Biochemist: The target is a bacterial protein with a MerR-type helix-turn-helix domain.

Its sequence is: MRIQAFATLTGLGVYTLRYYEKLGLLVPARNASGHRDYSRSDLDWAAFIKRLKATDMPLEEIQRYALLRAQGETTAGARRELLAHHAQRLEARLAEQADHLARLKEKMAYYDETLLKNSA

The starting minibinder, 94 residues long, is: DDALTPEEEAELRRQLEQIARELGRRNPRNARLFENPRAAAEAFVLDDDDLDDMSEEARRELLRKARRALEELRQGKIDALADFFREQFEELYQ

Co-folded model of the target and the binder:
């Protein structure tokens, strides 16, 4: 499919797709006329890139993942290691936010106790 | 219908890269937008395939905007070009 249709289906802007191409993240095939021809596999790959971005994976790590992916199945172990490293960082961040939430709930409980004392 | 000359295109690319580096330095939010300033600048310079997908009206509007950006750069008006960059790469600000 052409870049406009692919942009609509992925929710990515045309300039973002051009940027991803220049970075080597998402490089479409070219048809006989030299036009970009995004595939169905490119849709799945774009969705995966969006997940990595949404979980705050550094651009350099996403680029390395993409480079390894392009080399095929022989790099599956290295790609798994990149994802494991990212998951570990994400887990640490989630634990920190869980602690912040616990502190907030402690403050709410203090106010609940105070308000009950004053309602008598 | 005046397409950019190769010299104008090369100059636009160089100026966009320099502005992307400068914007990334000034504001941490812009640093995420332009993690790779060269790639960002190159993505802005459309090729023949991109132009073939556009209507003639859309092409003329894009060329008018590109020439205005170059004129404002010559006048030192970096903020207008920075706003144009943000508009085109809005989702990277997320």
């Amino acid at each position: 499919m052409r870049i406009q249709a692919f942009a609509t289906l992925t929710g990515l802007g045309v300039y973002t797709l051009r940027y991803y191409e220049k970075l080597g993240l998402l490089v479409p095939a070219r048809n006989a006329s030299g036009h970009r021809d995004y595939s169905r596999s490119d849709l799945d790959w774009a969705a995966f890139i969006k997940r990595l971005k949404a979980t705050d994976m550094p651009l350099e790590e996403i680029q390395r993942y993409a480079l390894l992916r392009a080399q095929g199945e022989t790099t599956a172990g290295a790609r798994r290691e990149l994802l494991a490293h990212h998951a570990q960082r994400l887990e640490a961040r989630l634990a920190e936010q869980a602690d912040h939430l616990a502190r907030l709930k402690e403050k709410m409980a203090y106010y609940d106790e105070t308000l009950l004392k004053n309602s008598a | 219908d005046d397409a950019l000359t190769p010299e104008e295109e090369a100059e636009l690319r160089r100026q966009l890269e320099q502005i992307a580096r400068e914007l990334g330095r000034r504001n941490p939010r812009n640093a995420r937008l332009f993690e790779n300033p060269r790639a960002a600048a190159e993505a802005f310079v459309l090729d023949d395939d991109d132009l073939d997908d556009m209507s003639e009206e859309a092409r003329r509007e894009l060329l008018r905007k590109a020439r205005r950006a170059l004129e404002e750069l010559r006048q030192g008006k970096i903020d207008a070009l920075a706003d144009f960059f943000r508009e085109q790469f809005e989702e990277l600000y997320q």

What is the site like?

Structural biologist: Target Tyr15, Tyr19 and Leu23 offer a helical packing surface, bordered by positive residues including Arg2, Arg18, Arg36 and Lys53. All the structures and outcomes here are computed, not measured.

Biochemist: Is the binder improved by Asp49Gly, Gln88Tyr and Phe89Lys together?

Structural biologist: It appears not; predicted binding worsens. In the parent, our best design so far, Asp49 pairs with target arginines, while Gln88 and Phe89 in helix 5 rest against target Tyr15. The variant has no reliable pose, but lysine may be a poor replacement for an aromatic ring there.

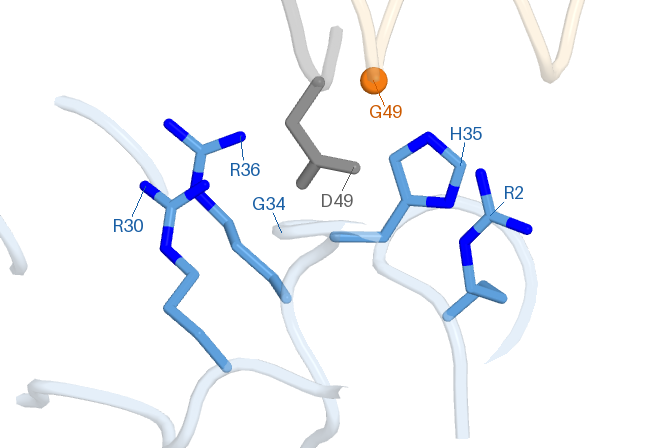
Asp49Gly, with the old side chain gray, the new one orange, and target residues including Arg2, Arg30 and Arg36 blue. Throughout, dashed lines are the polar contacts of just the one model drawn; the text goes by what most predictions agree on, which may be fewer bonds.

Biochemist: If we introduce Leu33Ile, should we expect an improvement?

Structural biologist: No, expect no meaningful change. This loop residue goes from grazing target Tyr19 to hydrogen bonding with it through the backbone. Binder Leu92 loses its contact with that ring, so gains and losses may cancel.

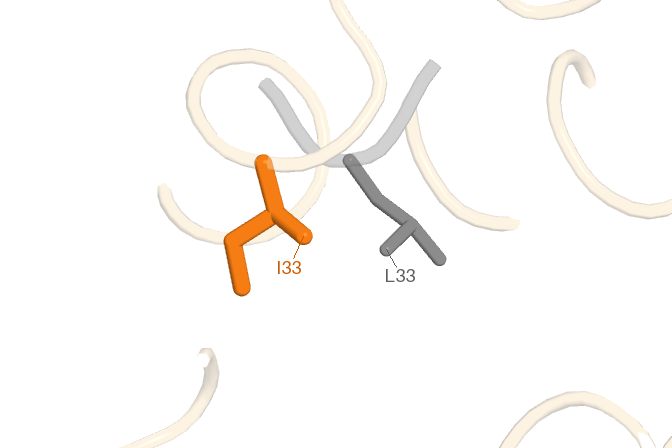
Leu33Ile, with no target residue near enough to draw.

Biochemist: Does the variant with Asn27Val, Asp49Gly and Asp52Glu bind more tightly or more loosely than the parent?

Structural biologist: More tightly, by prediction, so it becomes the parent. Loop position 27 has no steady target contact either way. In helix 3, Gly49 gives up salt bridges to target Arg2, Arg30 and Arg36, while Glu52 preserves a hydrogen bond to target His35. Binder Leu62 now meets target Tyr15, but the contacts don't clearly explain the gain or single out one substitution.

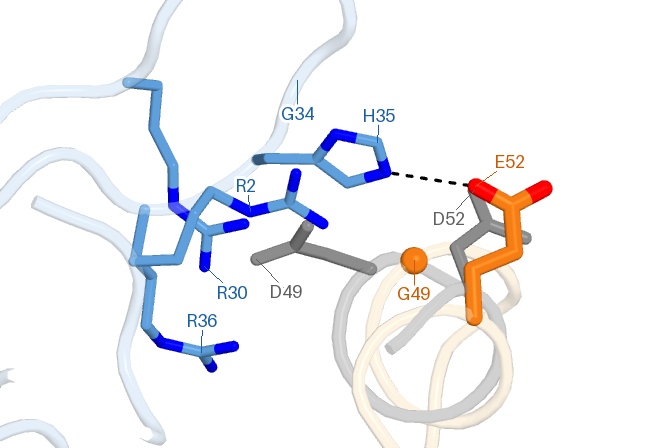
Asp49Gly and Asp52Glu near target Arg2, Arg30, His35 and Arg36.

Biochemist: Would you keep or drop Glu42Asp, Ala43Pro and Leu62Ala?

Structural biologist: Drop them; predicted binding suffers badly. In the parent's helix 2, Glu42 lies against target Lys22, and Ala43 against target Arg18 and Tyr19. Proline could distort that helix, and the shorter side chains at 42 and 62 could lose packing.

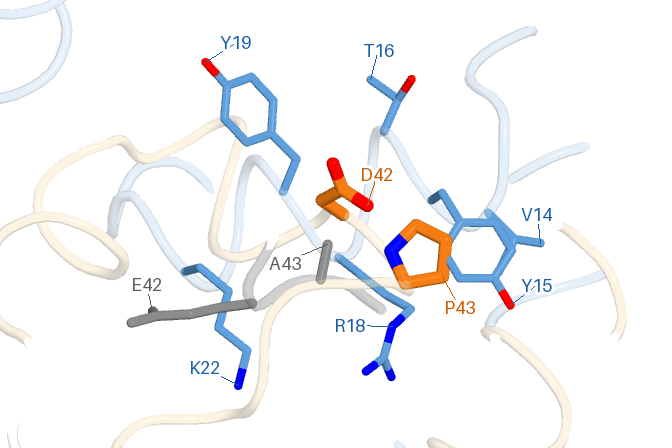
Ala43Pro and Glu42Asp laid onto the parent's pose, near target Arg18, Tyr19 and Lys22.

Biochemist: Would a variant with Asn36Met, Gly49Gln and Leu92Asp outcompete the parent?

Structural biologist: No, it is predicted to lose heavily. The parent's loop residue Asn36 touches target Tyr19 and Leu23, and its Leu92 covers target Thr16, Tyr19 and Tyr20. Burying a charge against those rings is probably costly, though this step doesn't isolate that effect.

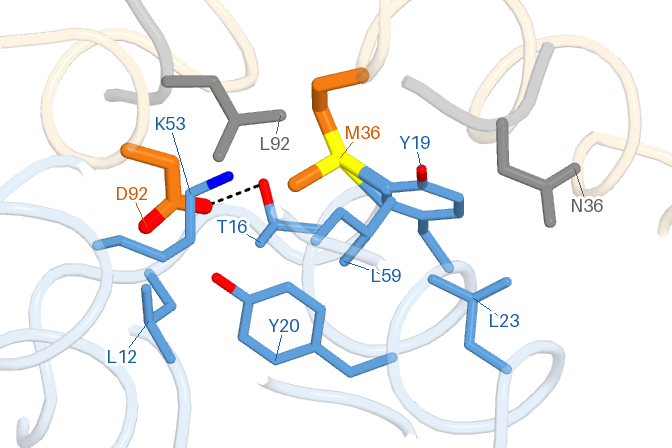
Leu92Asp and Asn36Met near target Thr16, Tyr19, Tyr20 and Leu23.

Biochemist: With Ala39Met, Leu46Asp and Asp53Ile, is binding tightened or loosened?

Structural biologist: Greatly loosened, by the look of the prediction. Ala39 fits against target Tyr19 and Leu23, Leu46 meets target Tyr15, and Asp53 pairs with target Arg2. Crowding, lost hydrophobic contact and a missing salt bridge could each contribute.

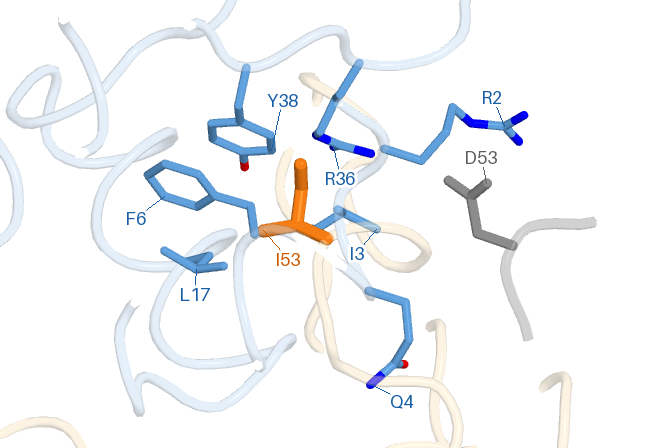
Asp53Ile laid onto the parent's pose, near target Arg2, Ile3 and Gln4.

Biochemist: Is the binder improved by Phe44Tyr, Asp50Glu and Glu91Val?

Structural biologist: It appears not; modelled binding falls sharply. Phe44 contacts target Tyr15, Asp50 bridges target Arg18 and Arg36, and Glu91 hydrogen bonds to target Gly13 and Thr16. Valine's side chain cannot make those bonds, and the two conservative substitutions might also disturb the fit.

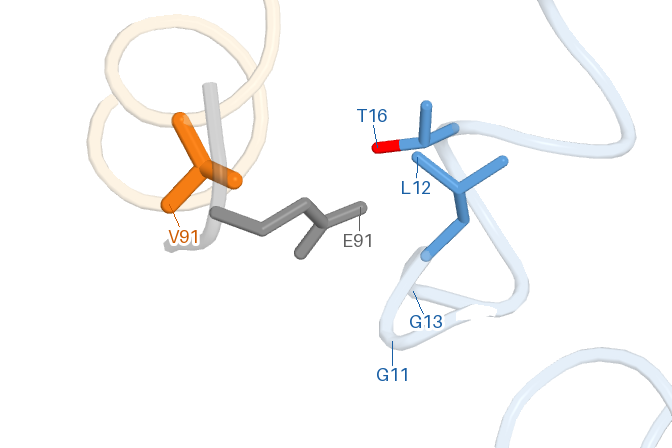
Glu91Val near target Leu12, Gly13 and Thr16.

Biochemist: Should we expect an improvement from Gln88Tyr alone?

Structural biologist: No, expect a steep decline. Gln88 sits against target Tyr15, which several binder side chains already surround. There may be no room for another ring, though the variant gives no dependable pose to check.

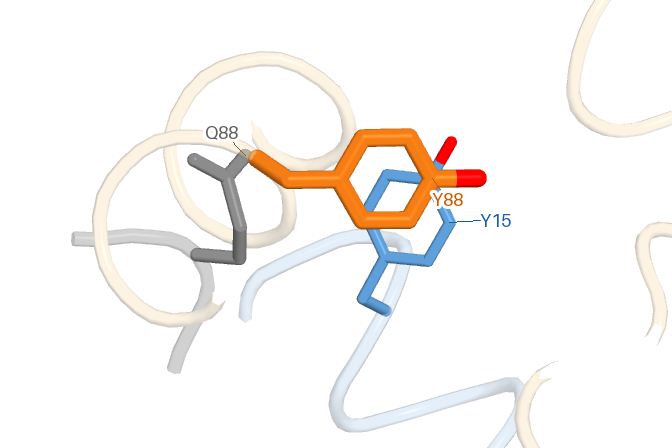
Gln88Tyr laid onto the parent's pose, beside target Tyr15.

Biochemist: Does Leu62Tyr make binding tighter or looser?

Structural biologist: Neither; it is predicted to bind about as well, and the parent stays. Leucine in helix 4 rests on target Tyr15, whereas tyrosine only brushes it, and binder Glu52 loses its hydrogen bond to target His35. Neither contact seems essential.

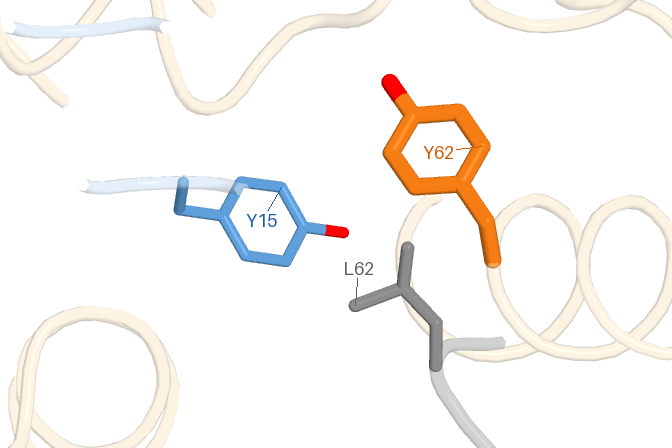
Leu62Tyr beside target Tyr15.

Biochemist: Would you keep or drop Glu35Asn, Leu46Phe and Asp53Glu?

Structural biologist: Drop them; computed binding is far weaker. Asparagine removes the charge that pairs loop residue Glu35 with target Lys53. A bulkier residue 46 beside target Tyr15, or a longer acid beside target Arg2, may also fit poorly.

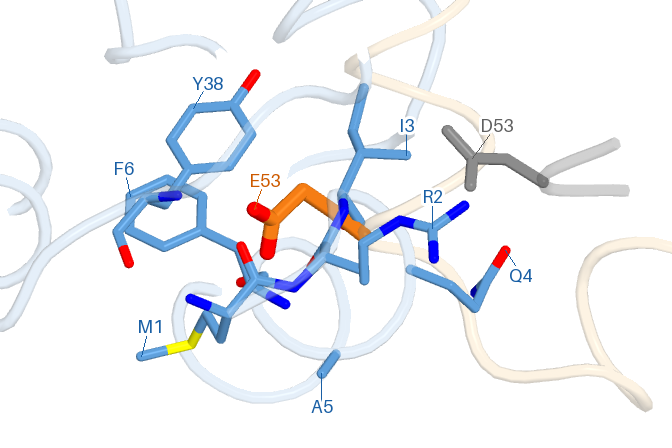
Asp53Glu laid onto the parent's pose, near target Arg2, Ile3 and Gln4.

Biochemist: Would the Asp50Ile variant outcompete the parent?

Structural biologist: No, it is expected to lose by a wide margin. Asp50 in helix 3 forms salt bridges with target Arg18 and Arg36. Isoleucine offers those positive groups only hydrocarbon, which probably explains the loss.

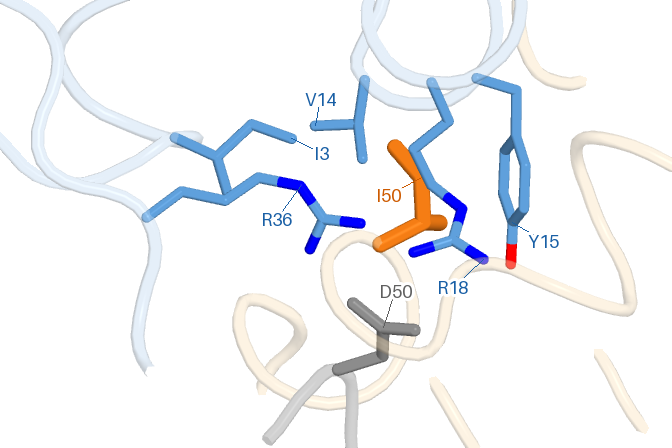
Asp50Ile laid onto the parent's pose, near target Arg18 and Arg36.

Biochemist: With Leu92Ile, is binding tightened or loosened?

Structural biologist: Loosened, according to the prediction. Leu92 in helix 5 nestles against target Thr16, Tyr19 and Tyr20. Isoleucine is similarly hydrophobic but branches nearer the backbone, so shape seems to matter here.

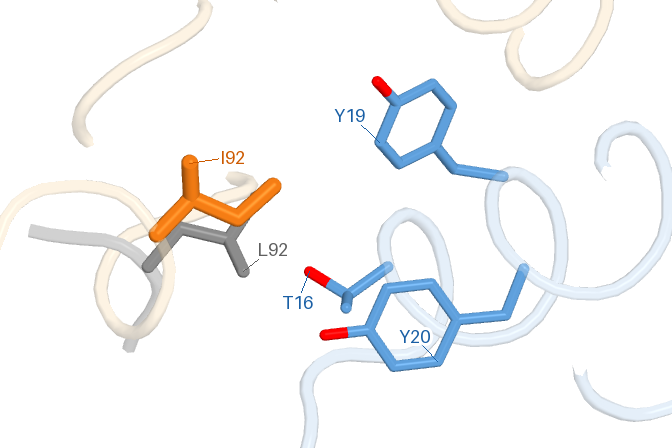
Leu92Ile near target Thr16, Tyr19 and Tyr20.

Biochemist: Is the binder improved by Glu91Lys?

Structural biologist: It appears not; predicted binding is much worse. Glu91 in helix 5 hydrogen bonds to target Thr16 and the backbone of target Gly13. Lysine's side chain cannot accept hydrogen bonds, nor could the earlier valine's, suggesting that this pose relies on an acceptor here.

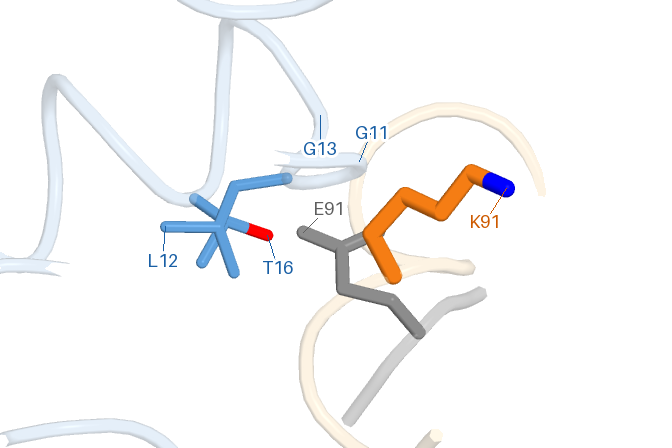
Glu91Lys near target Leu12, Gly13 and Thr16.

Biochemist: If we introduce Phe44Trp, should the binder improve?

Structural biologist: No, expect a large decline. Phe44 in helix 2 leans on target Tyr15. The variant cannot be placed with confidence, but tryptophan's larger ring system may overcrowd that spot.

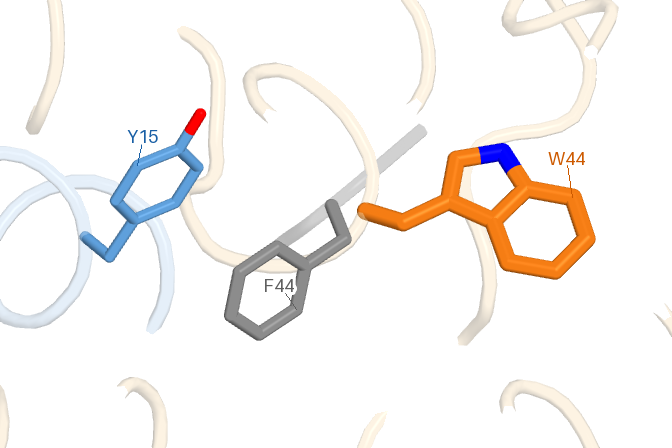
Phe44Trp laid onto the parent's pose, beside target Tyr15.

Biochemist: Does the variant with Glu35Leu, Ala43Arg and Asp53Tyr bind more tightly or more loosely?

Structural biologist: Far more loosely, as modelled. It removes the acids that pair with target Lys53 and Arg2, and puts a long, positive side chain beside target Arg18. Any of these could hurt at such a basic site.

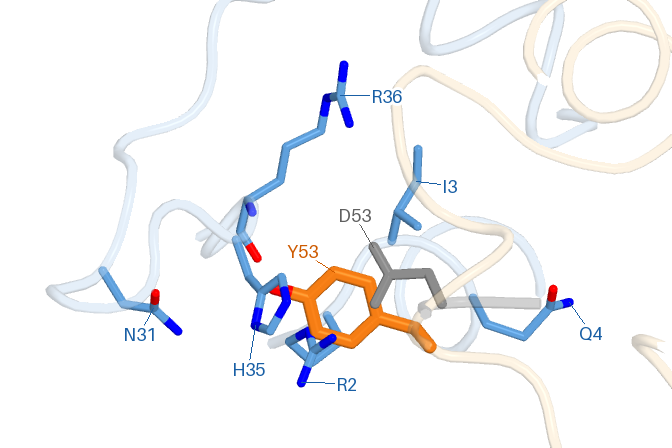
Asp53Tyr laid onto the parent's pose, near target Arg2, Ile3 and His35.

Biochemist: Would you keep or drop Glu35Gln, Glu42Leu and Gly49Ser?

Structural biologist: Drop them; predicted binding suffers severely. Glu35 and Glu42 meet target Lys53 and Lys22 respectively, while Gly49 hardly reaches target His35. Losing negative charge beside the lysines is a plausible cause, but this step cannot separate the substitutions.

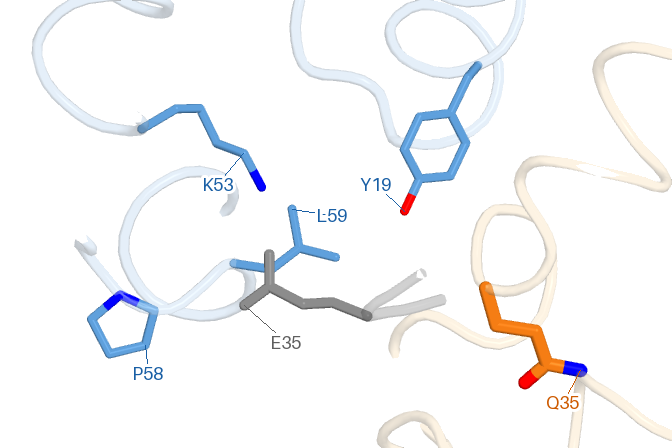
Glu35Gln laid onto the parent's pose, near target Lys53 and Leu59.

Biochemist: Would the Phe44Met variant outcompete the parent?

Structural biologist: Yes, plausibly; predicted binding is far better, and it becomes the parent. Methionine still contacts target Tyr15, but the pose shifts. Binder Phe34, Ala40 and Ala43 gain contact with that tyrosine, while Leu62 and Gln88 lose it. A flexible side chain may permit a fit that the rigid rings of phenylalanine, tyrosine and tryptophan do not.

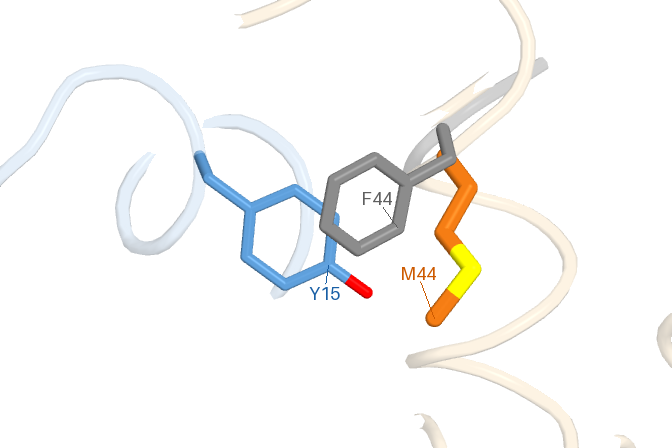
Phe44Met beside target Tyr15.

Biochemist: Which design is best overall?

Structural biologist: The one carrying Asn27Val, Phe44Met, Asp49Gly and Asp52Glu. Its interface is confidently modelled, and it is predicted to bind far better than the starting design.

Its sequence is: DDALTPEEEAELRRQLEQIARELGRRVPRNARLFENPRAAAEAMVLDDGDLEDMSEEARRELLRKARRALEELRQGKIDALADFFREQFEELYQ

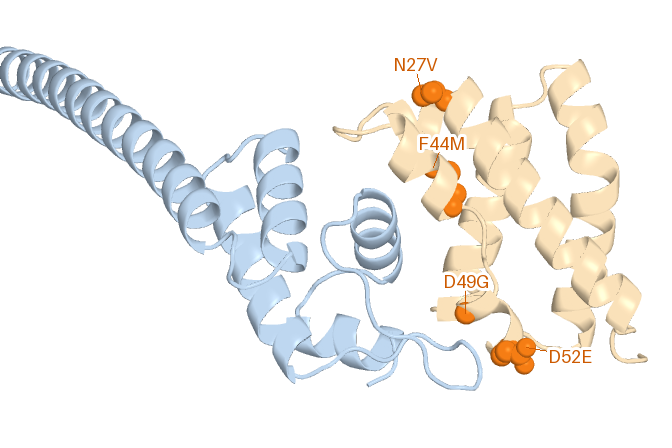
The final complex, with the target pale blue, the binder pale orange and side chains that differ from the start as orange spheres.

Biochemist: What does this target want from a binder?

Structural biologist: The predictions favor close packing around target Tyr15 and Tyr19. The binder supplies it with flexible Met44, small alanines at 39, 40 and 43, and aromatic Phe34 and Phe89. Of these, only Met44 is supported by a substitution made alone.

They also favor well-placed acids, most clearly Asp50 against target Arg18 and Arg36. Glu35 and Asp53 pair with target Lys53 and Arg2, though they change only in combined steps, and Asp47's salt bridges are untested. Not every acid is needed, since Asp49 is gone.

Before the pose shifts, the predictions prefer glutamate at binder position 91, leucine at 92 and glutamine over tyrosine at 88, but none is among the final contacts. Above all, they argue against a larger ring at 44 or a hydrophobic replacement for Asp50.